Q: The target is the regulatory protein RecX from Gammaproteobacteria, or possibly one domain of it: MTERDESSEPTMGEVRLTAMNLLARREHARDELRTKLLKRFGSEGERVKTVDQALARLEEQGLQSDERFTEAFVTARERQGKGPLRIAQELRQKGVSDSLVSLYLDEGDERWWDLANEVRRKRFGDAPVEAPKEKARQARFLQYRGFSHEQVREAIANAPRHP

The starting design is an 83-residue minibinder: DEEEDDEEDAAANEAFNKEARRLLSAAEDSGDGEIDEEKLIEELEDFILSYLRKRGFSARRIARLYPRLERSLEELMRRVQAR

Folding the sequences together gives this model.
């Protein structure tokens, strides 16, 4: 038997240190951090309890915050040219509550129409968009970026036209 | 101001180590032959978080400093276990 039978079991300190190294790099959603910790330490019985206890303590101490994560995530993804539907989907996949997503992400905000126009122009340039096949291609790209049907439609309708 | 941050981080680490020694000495003086390591760690965590928050450290800066504090804690716990 090893000096400590716990060689296969993580201590609270080991879990906490790993979590703090992750949080030092960027904010994390609680469920995102939980997934990483369980992948690192395992998800069997007592390990789940230790991970969940560490997460609860980090949240209590204000070292992990879904709210700070959500704000930072929306800001960063918007700067990357992602539309609001994609951002909301990604936040929900990370376990952020619908109420918190709604608080930081207003899908009806006019800035998303402006962003859709900017993303279209950067990708496809100022060339006229007249052919139905080209309109469909640009629409598919903007939809993939996460813009709503209305935002895509308006972005293409506002594309330059030539006589 | 990175130089101020480095000095402030070093002061925080020194304050942490000083408090750790104080708490260990107090636990020894209480006459209990067995030290509750989890309670000692929690008290140190509470102390250092209070200390850092009073000085305006962000959660991210605290997280960045933590591995240094953890190494100091491991050294202390080694000395406790050697008794």

Where does it sit?

A: Its second and third helices cover a mostly helical site. There the target offers nonpolar Leu17, Met20, Leu23, Ala24 and Leu63, alongside positively charged Arg16 and Arg57 and polar Gln61. All structures and binding effects here are computed, not measured.

Q: Do the binder mutations Leu49 to Ile, Arg53 to Gln and Glu74 to Leu raise, lower or preserve binding?

A: They raise predicted binding and are carried forward. On helix 2, Ile49 keeps leucine's contact with target Leu63 but leaves target Gln61, whose backbone still hydrogen-bonds to position 53. Binder Asp46 gains a hydrogen bond to Gln61, while position 74 stays out of steady contact. Removing an arginine near a positive surface may help, but no mutation is tested alone.

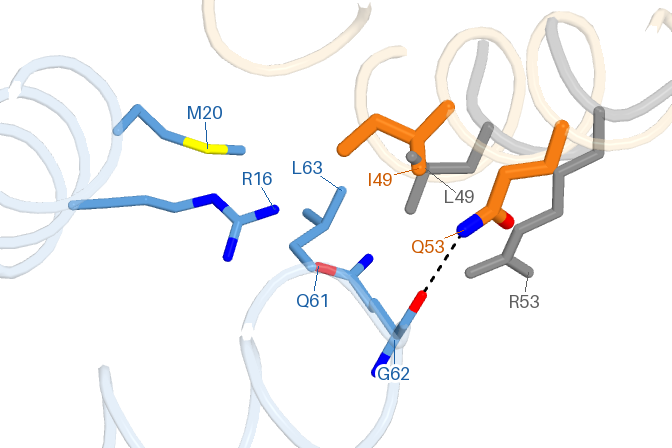
Leu49 to Ile and Arg53 to Gln near target Gln61 and Leu63, with old side chains gray, new ones orange and target residues blue. The close-ups each come from a single predicted structure, whose polar contacts are dashed; the description keeps to bonds found in a majority of the models.

Q: Do Glu45 to Pro, Gln53 to Met, Arg60 to Lys and Ile62 to Thr leave binding unchanged?

A: No, predicted binding drops sharply, and no reliable complex emerges. The original residues supply salt bridges to target Arg16 and Arg57, hydrogen bonds to the target backbone and packing against target Leu63. Proline may also disrupt helix 2.

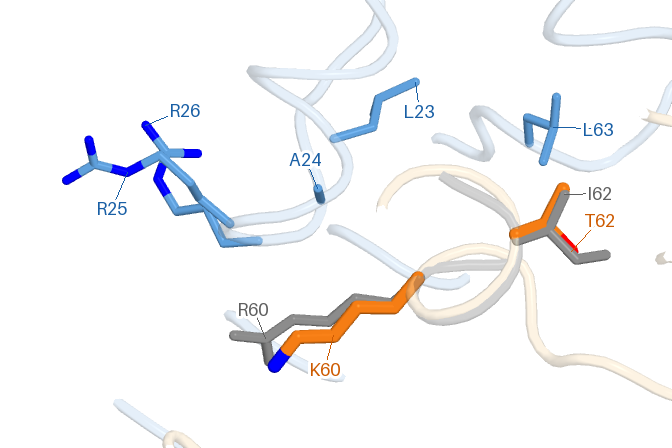
Arg60 to Lys and Ile62 to Thr near target Ala24, Arg25 and Leu63.

Q: Arg60 to Tyr, Ile62 to Leu and Pro67 to Lys: gain, loss or wash?

A: A large predicted loss, again without a dependable placement. These helix 3 positions normally touch target Ala24, Leu63 and Leu17, respectively. A charged lysine beside nonpolar Leu17 is one plausible cause.

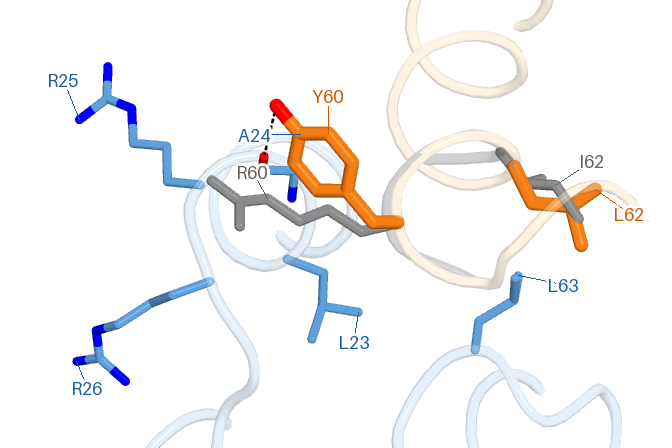
Arg60 to Tyr and Ile62 to Leu near target Ala24, Arg25 and Leu63.

Q: Is complex formation favoured or disfavoured by Glu45 to Asp?

A: Disfavoured in the prediction, so Glu45 stays. Glutamate forms salt bridges with target Arg16 and Arg57. The shorter aspartate keeps only the one to Arg16, which may explain the decline, although binder Ile49 picks up contact with target Gln61.

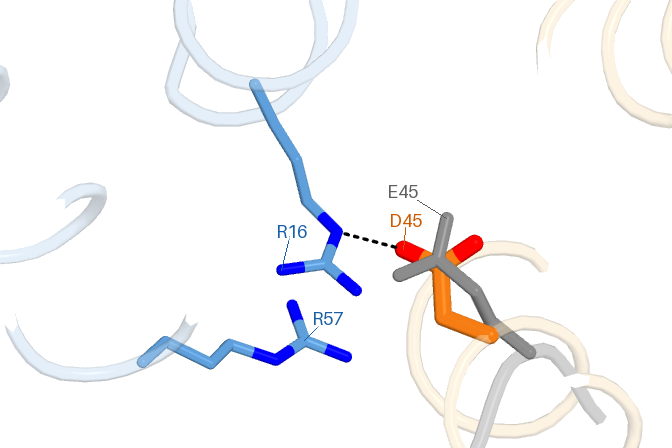
Glu45 to Asp near target Arg16 and Arg57.

Q: Do Glu4 to Pro, Glu34 to Arg, Pro67 to Val and Glu70 to Met make the binder less effective?

A: No, it is predicted to be more effective, and this becomes the best design so far. Where Pro67 touches only target Leu17, Val67 also reaches Met20 and Asn21. Position 70 now just grazes Leu17, binder Tyr66 stops packing against target Arg16, and loop positions 4 and 34 make no lasting contact. Valine's broader packing is a likely contributor, though it is not isolated.

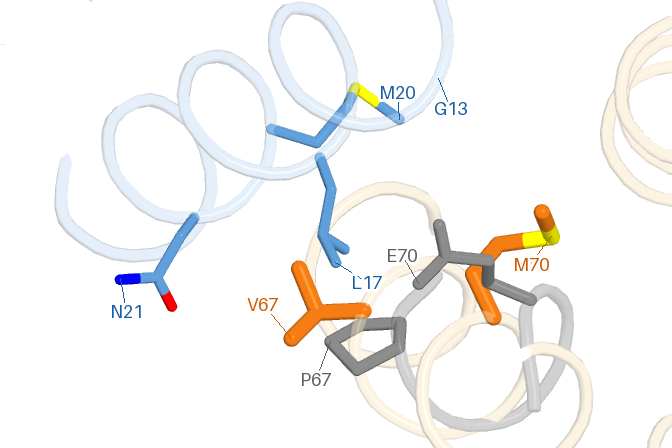
Pro67 to Val and Glu70 to Met near target Leu17, Met20 and Asn21.

Q: Does Tyr66 to Trp make this a weaker binder?

A: Yes, it is predicted to be weaker and is dropped. Tyrosine on helix 3 lies against target Leu17 and Met20, whereas tryptophan retains only Met20. The larger ring apparently fits less well.

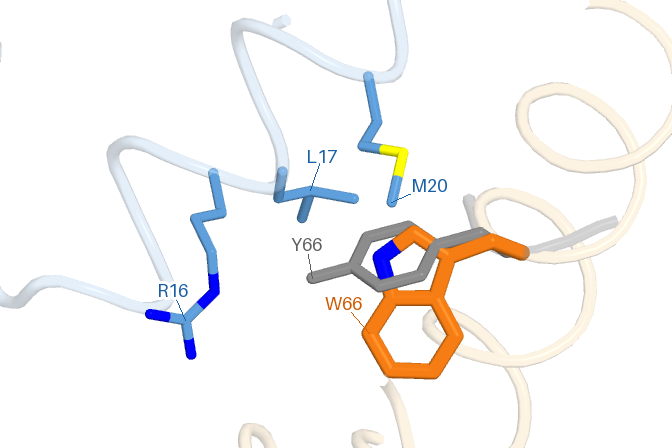
Tyr66 to Trp near target Leu17 and Met20.

Q: Does Asp46 to Lys raise, lower or preserve binding?

A: It roughly preserves predicted binding, so Asp46 remains. A salt bridge to target Arg57 and a hydrogen bond to Gln61 give way to a positive charge beside Arg57. The contacts do not explain this tolerance.

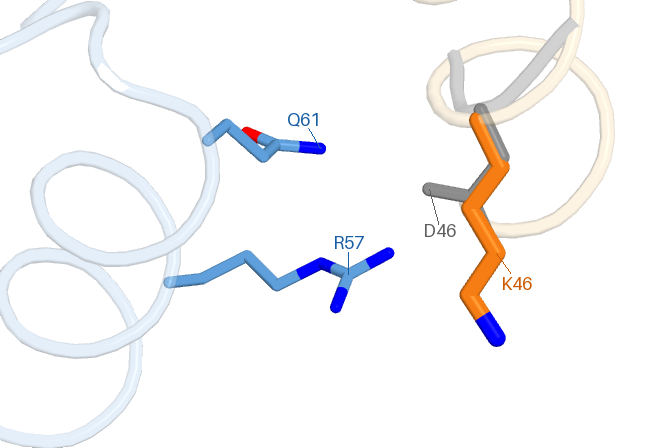
Asp46 to Lys near target Arg57 and Gln61.

Q: Does Glu45 to Asp, now in the design carrying Val67, leave binding unchanged?

A: No, predicted binding goes up, and Asp45 is kept. This time aspartate holds both salt bridges, to target Arg16 and Arg57, and still packs against Arg16. Its effect seems to depend on the surrounding design, but the contacts do not show why it beats glutamate here.

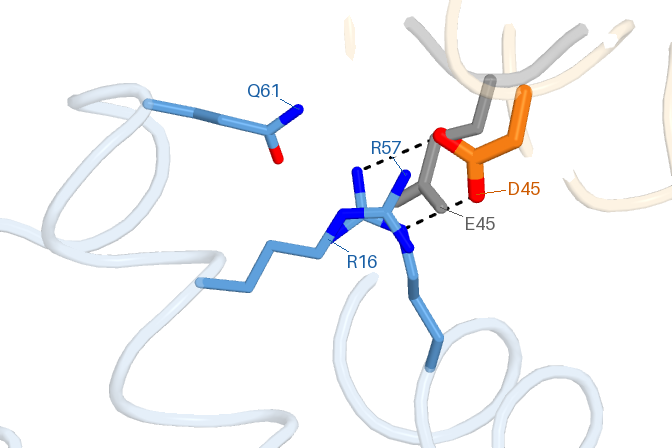
Glu45 to Asp near target Arg16, Arg57 and Gln61.

Q: Glu38 to Arg, Gln53 to Phe, Ala63 to Met and Tyr66 to Trp: gain, loss or wash?

A: A heavy predicted loss. Position 38 leaves target Thr11, and Phe53 gives up the hydrogen bond to the backbone of target Gln61. Binder Phe53 and Met63 now touch target Leu63, while binder Ile49 and Ile62 lose it, suggesting that added bulk displaces existing packing. Trp66 adds contact with target Arg16 without rescuing the mutant.

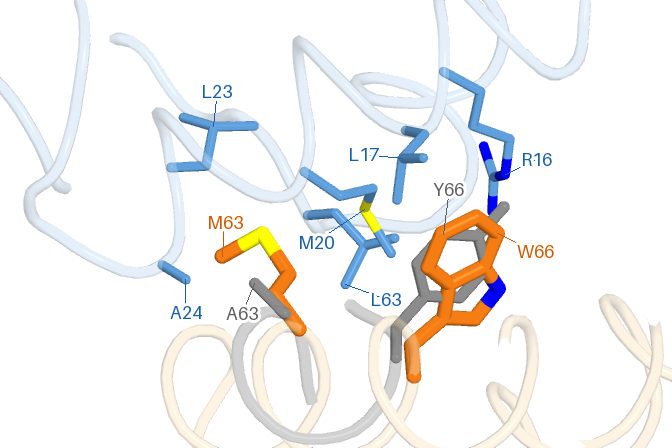
Ala63 to Met and Tyr66 to Trp near target Leu17, Met20, Leu23 and Leu63.

Q: Is complex formation favoured or disfavoured by Asp45 to Val, Gln53 to Met and Ala63 to Trp?

A: Strongly disfavoured in the prediction, and the binder shifts position. Val45 cannot form salt bridges, and Met53 loses the hydrogen bond to target Gln61. Binder Ala63 nestles against target Met20, Leu23 and Ala24, but tryptophan leaves Leu23 and extends to Leu17 and Asn21, perhaps for lack of room. Binder Ile49 and Ile62 again lose target Leu63.

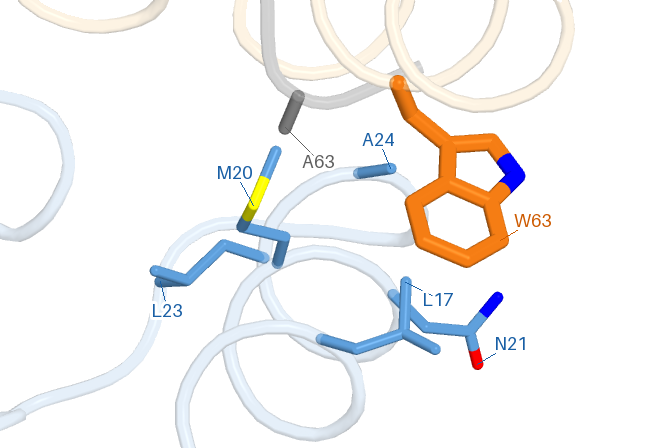
Ala63 to Trp near target Leu17, Met20, Asn21, Leu23 and Ala24.

Q: Do Arg60 to Ile, Ala63 to Phe and Arg64 to Phe make the binder less effective?

A: Yes, far less effective by prediction. Both arginines rest against target Ala24, and Arg60 hydrogen-bonds to the backbone of Ala24 and Arg25. Neither replacement holds a contact. Binder Phe63 reaches target Leu63 as binder Ala59 loses it, so the ring may prop helix 3 away.

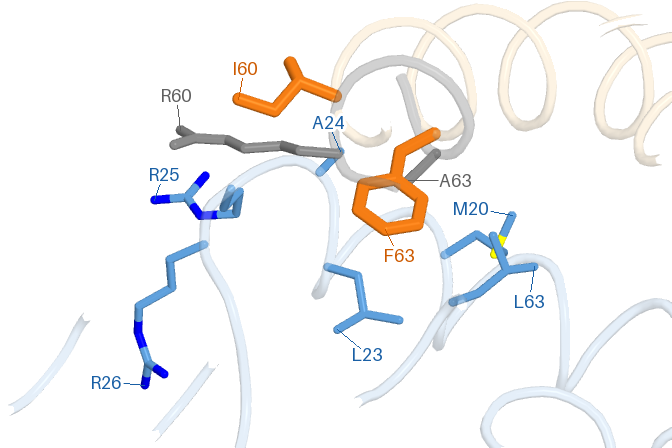
Ala63 to Phe and Arg60 to Ile near target Met20, Ala24, Arg25 and Leu63.

Q: Do Glu38 to Ser, Ala63 to Phe and Arg64 to Tyr give a weaker binder?

A: Yes, predicted binding weakens. Ser38 loses target Thr11, and Tyr64 loses target Ala24. With binder Phe63 present, Ala59 again parts from target Leu63, and binder Arg60 stops packing against Ala24, which is consistent with crowding.

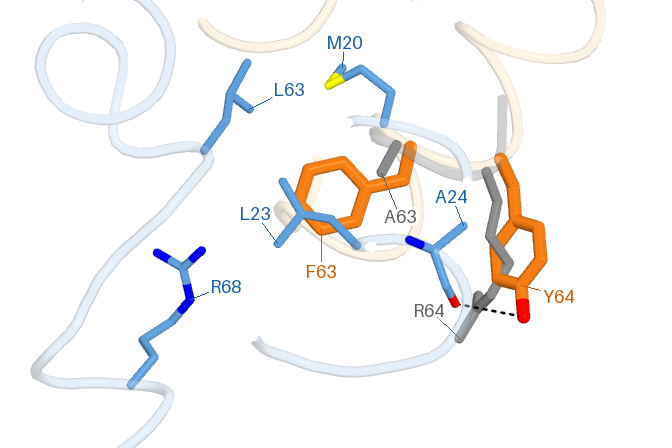
Ala63 to Phe and Arg64 to Tyr near target Met20, Ala24 and Leu63.

Q: Do Glu42 to Leu, Asp45 to Leu and Tyr66 to Phe raise, lower or preserve binding?

A: They lower predicted binding. Leu42 gains target Met12 and Gly13, binder Glu38 adds hydrogen bonds nearby, and Phe66 keeps tyrosine's partners. However, Leu45 trades both salt bridges for contact with target Met20, and binder Arg60 and Val67 lose some packing. The missing charge plausibly outweighs the gains.

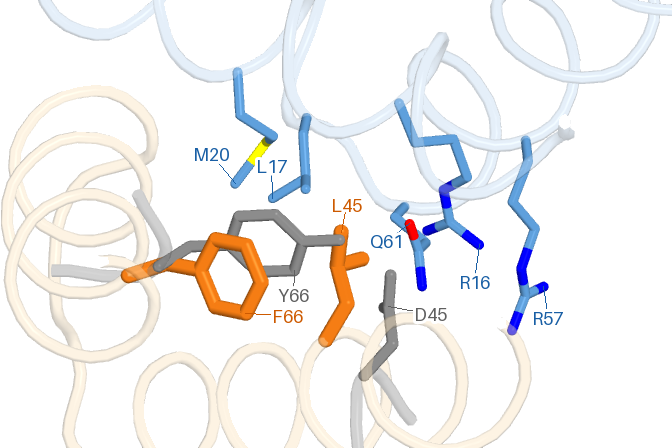
Asp45 to Leu and Tyr66 to Phe near target Arg16, Leu17, Met20 and Arg57.

Q: Does Arg60 to Tyr alone leave binding unchanged?

A: Yes, predicted binding is about the same, and Arg60 stays. Tyrosine keeps the packing against target Ala24 without the backbone hydrogen bonds, so those seem dispensable. The earlier mutant containing Tyr60 probably suffers from its other mutations or from their combination.

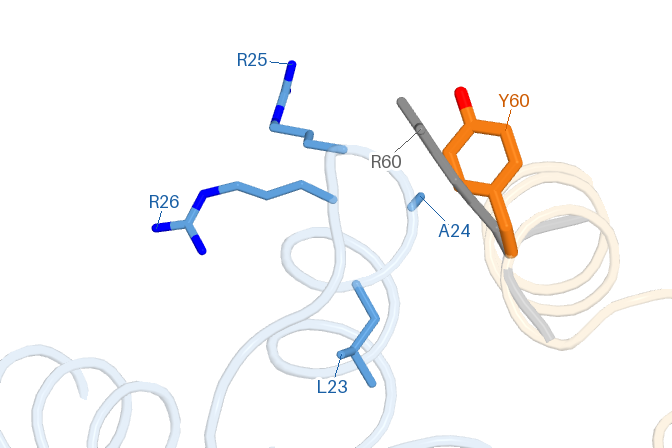
Arg60 to Tyr near target Ala24 and Arg25.

Q: Ala63 to Gly, Tyr66 to Met and Val67 to Ile: gain, loss or wash?

A: A steep predicted loss, with no trustworthy binding arrangement. All three original residues touch target Met20, so the nonpolar centre changes all at once. Glycine also removes a methyl group and may loosen helix 3.

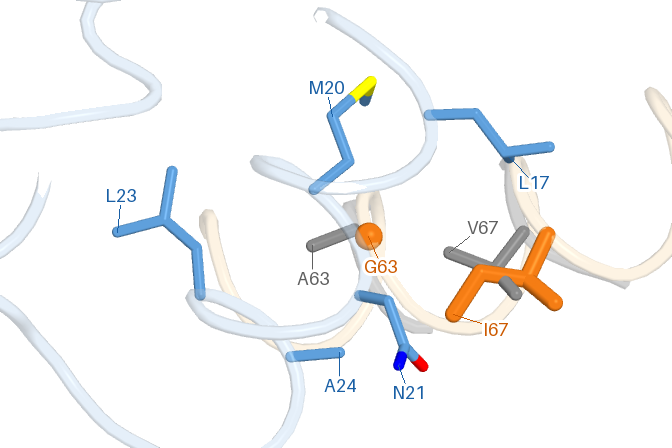
Val67 to Ile and Ala63 to Gly near target Leu17, Met20 and Ala24.

Q: Is complex formation favoured or disfavoured by Asp46 to Glu?

A: Neither, in the prediction, so Asp46 is retained. Glu46 only brushes target Arg57, while binder Glu42 takes over the salt bridge and may compensate.

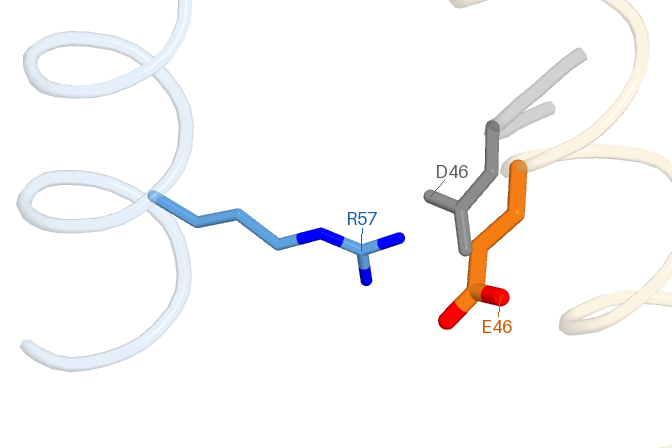
Asp46 to Glu near target Arg57.

Q: Which design is best overall?

A: The one combining Pro4, Arg34, Asp45, Ile49, Gln53, Val67, Met70 and Leu74. It is predicted to bind far better than the start, with a confidently modelled interface: DEEPDDEEDAAANEAFNKEARRLLSAAEDSGDGRIDEEKLIEELDDFIISYLQKRGFSARRIARLYVRLMRSLLELMRRVQAR

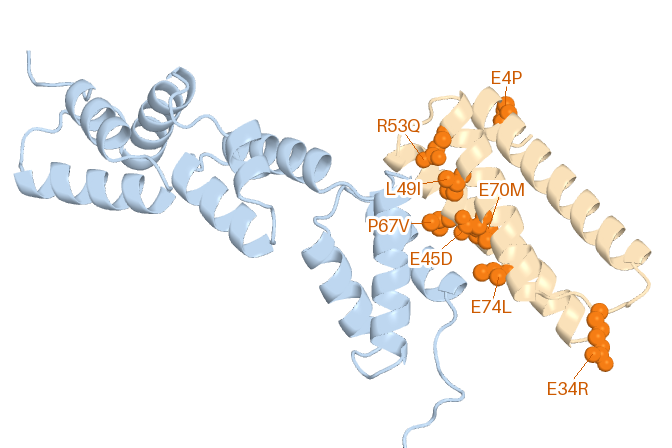
The final complex, with the target pale blue, the binder pale orange and side chains that differ from the start as orange spheres.

Q: What does this target want from a binder?

A: The predictions favour close nonpolar packing from helix 3, with small Ala63 against target Met20, Leu23 and Ala24, and Tyr66 and Val67 over target Leu17 and Met20. Binder Ile49, Ala59 and Ile62 surround target Leu63. On helix 2, they favour an acid at position 45 that reaches both target Arg16 and Arg57, and a hydrogen-bond donor such as Gln53 for the backbone of target Gln61. Binder positions 46 and 60 tolerate the single mutations tried.

The predictions argue against tryptophan at binder position 66. They also discourage bulk or glycine at 63, nonpolar residues at 45 or 53, and aromatic rings at 64, although those appear only alongside other mutations.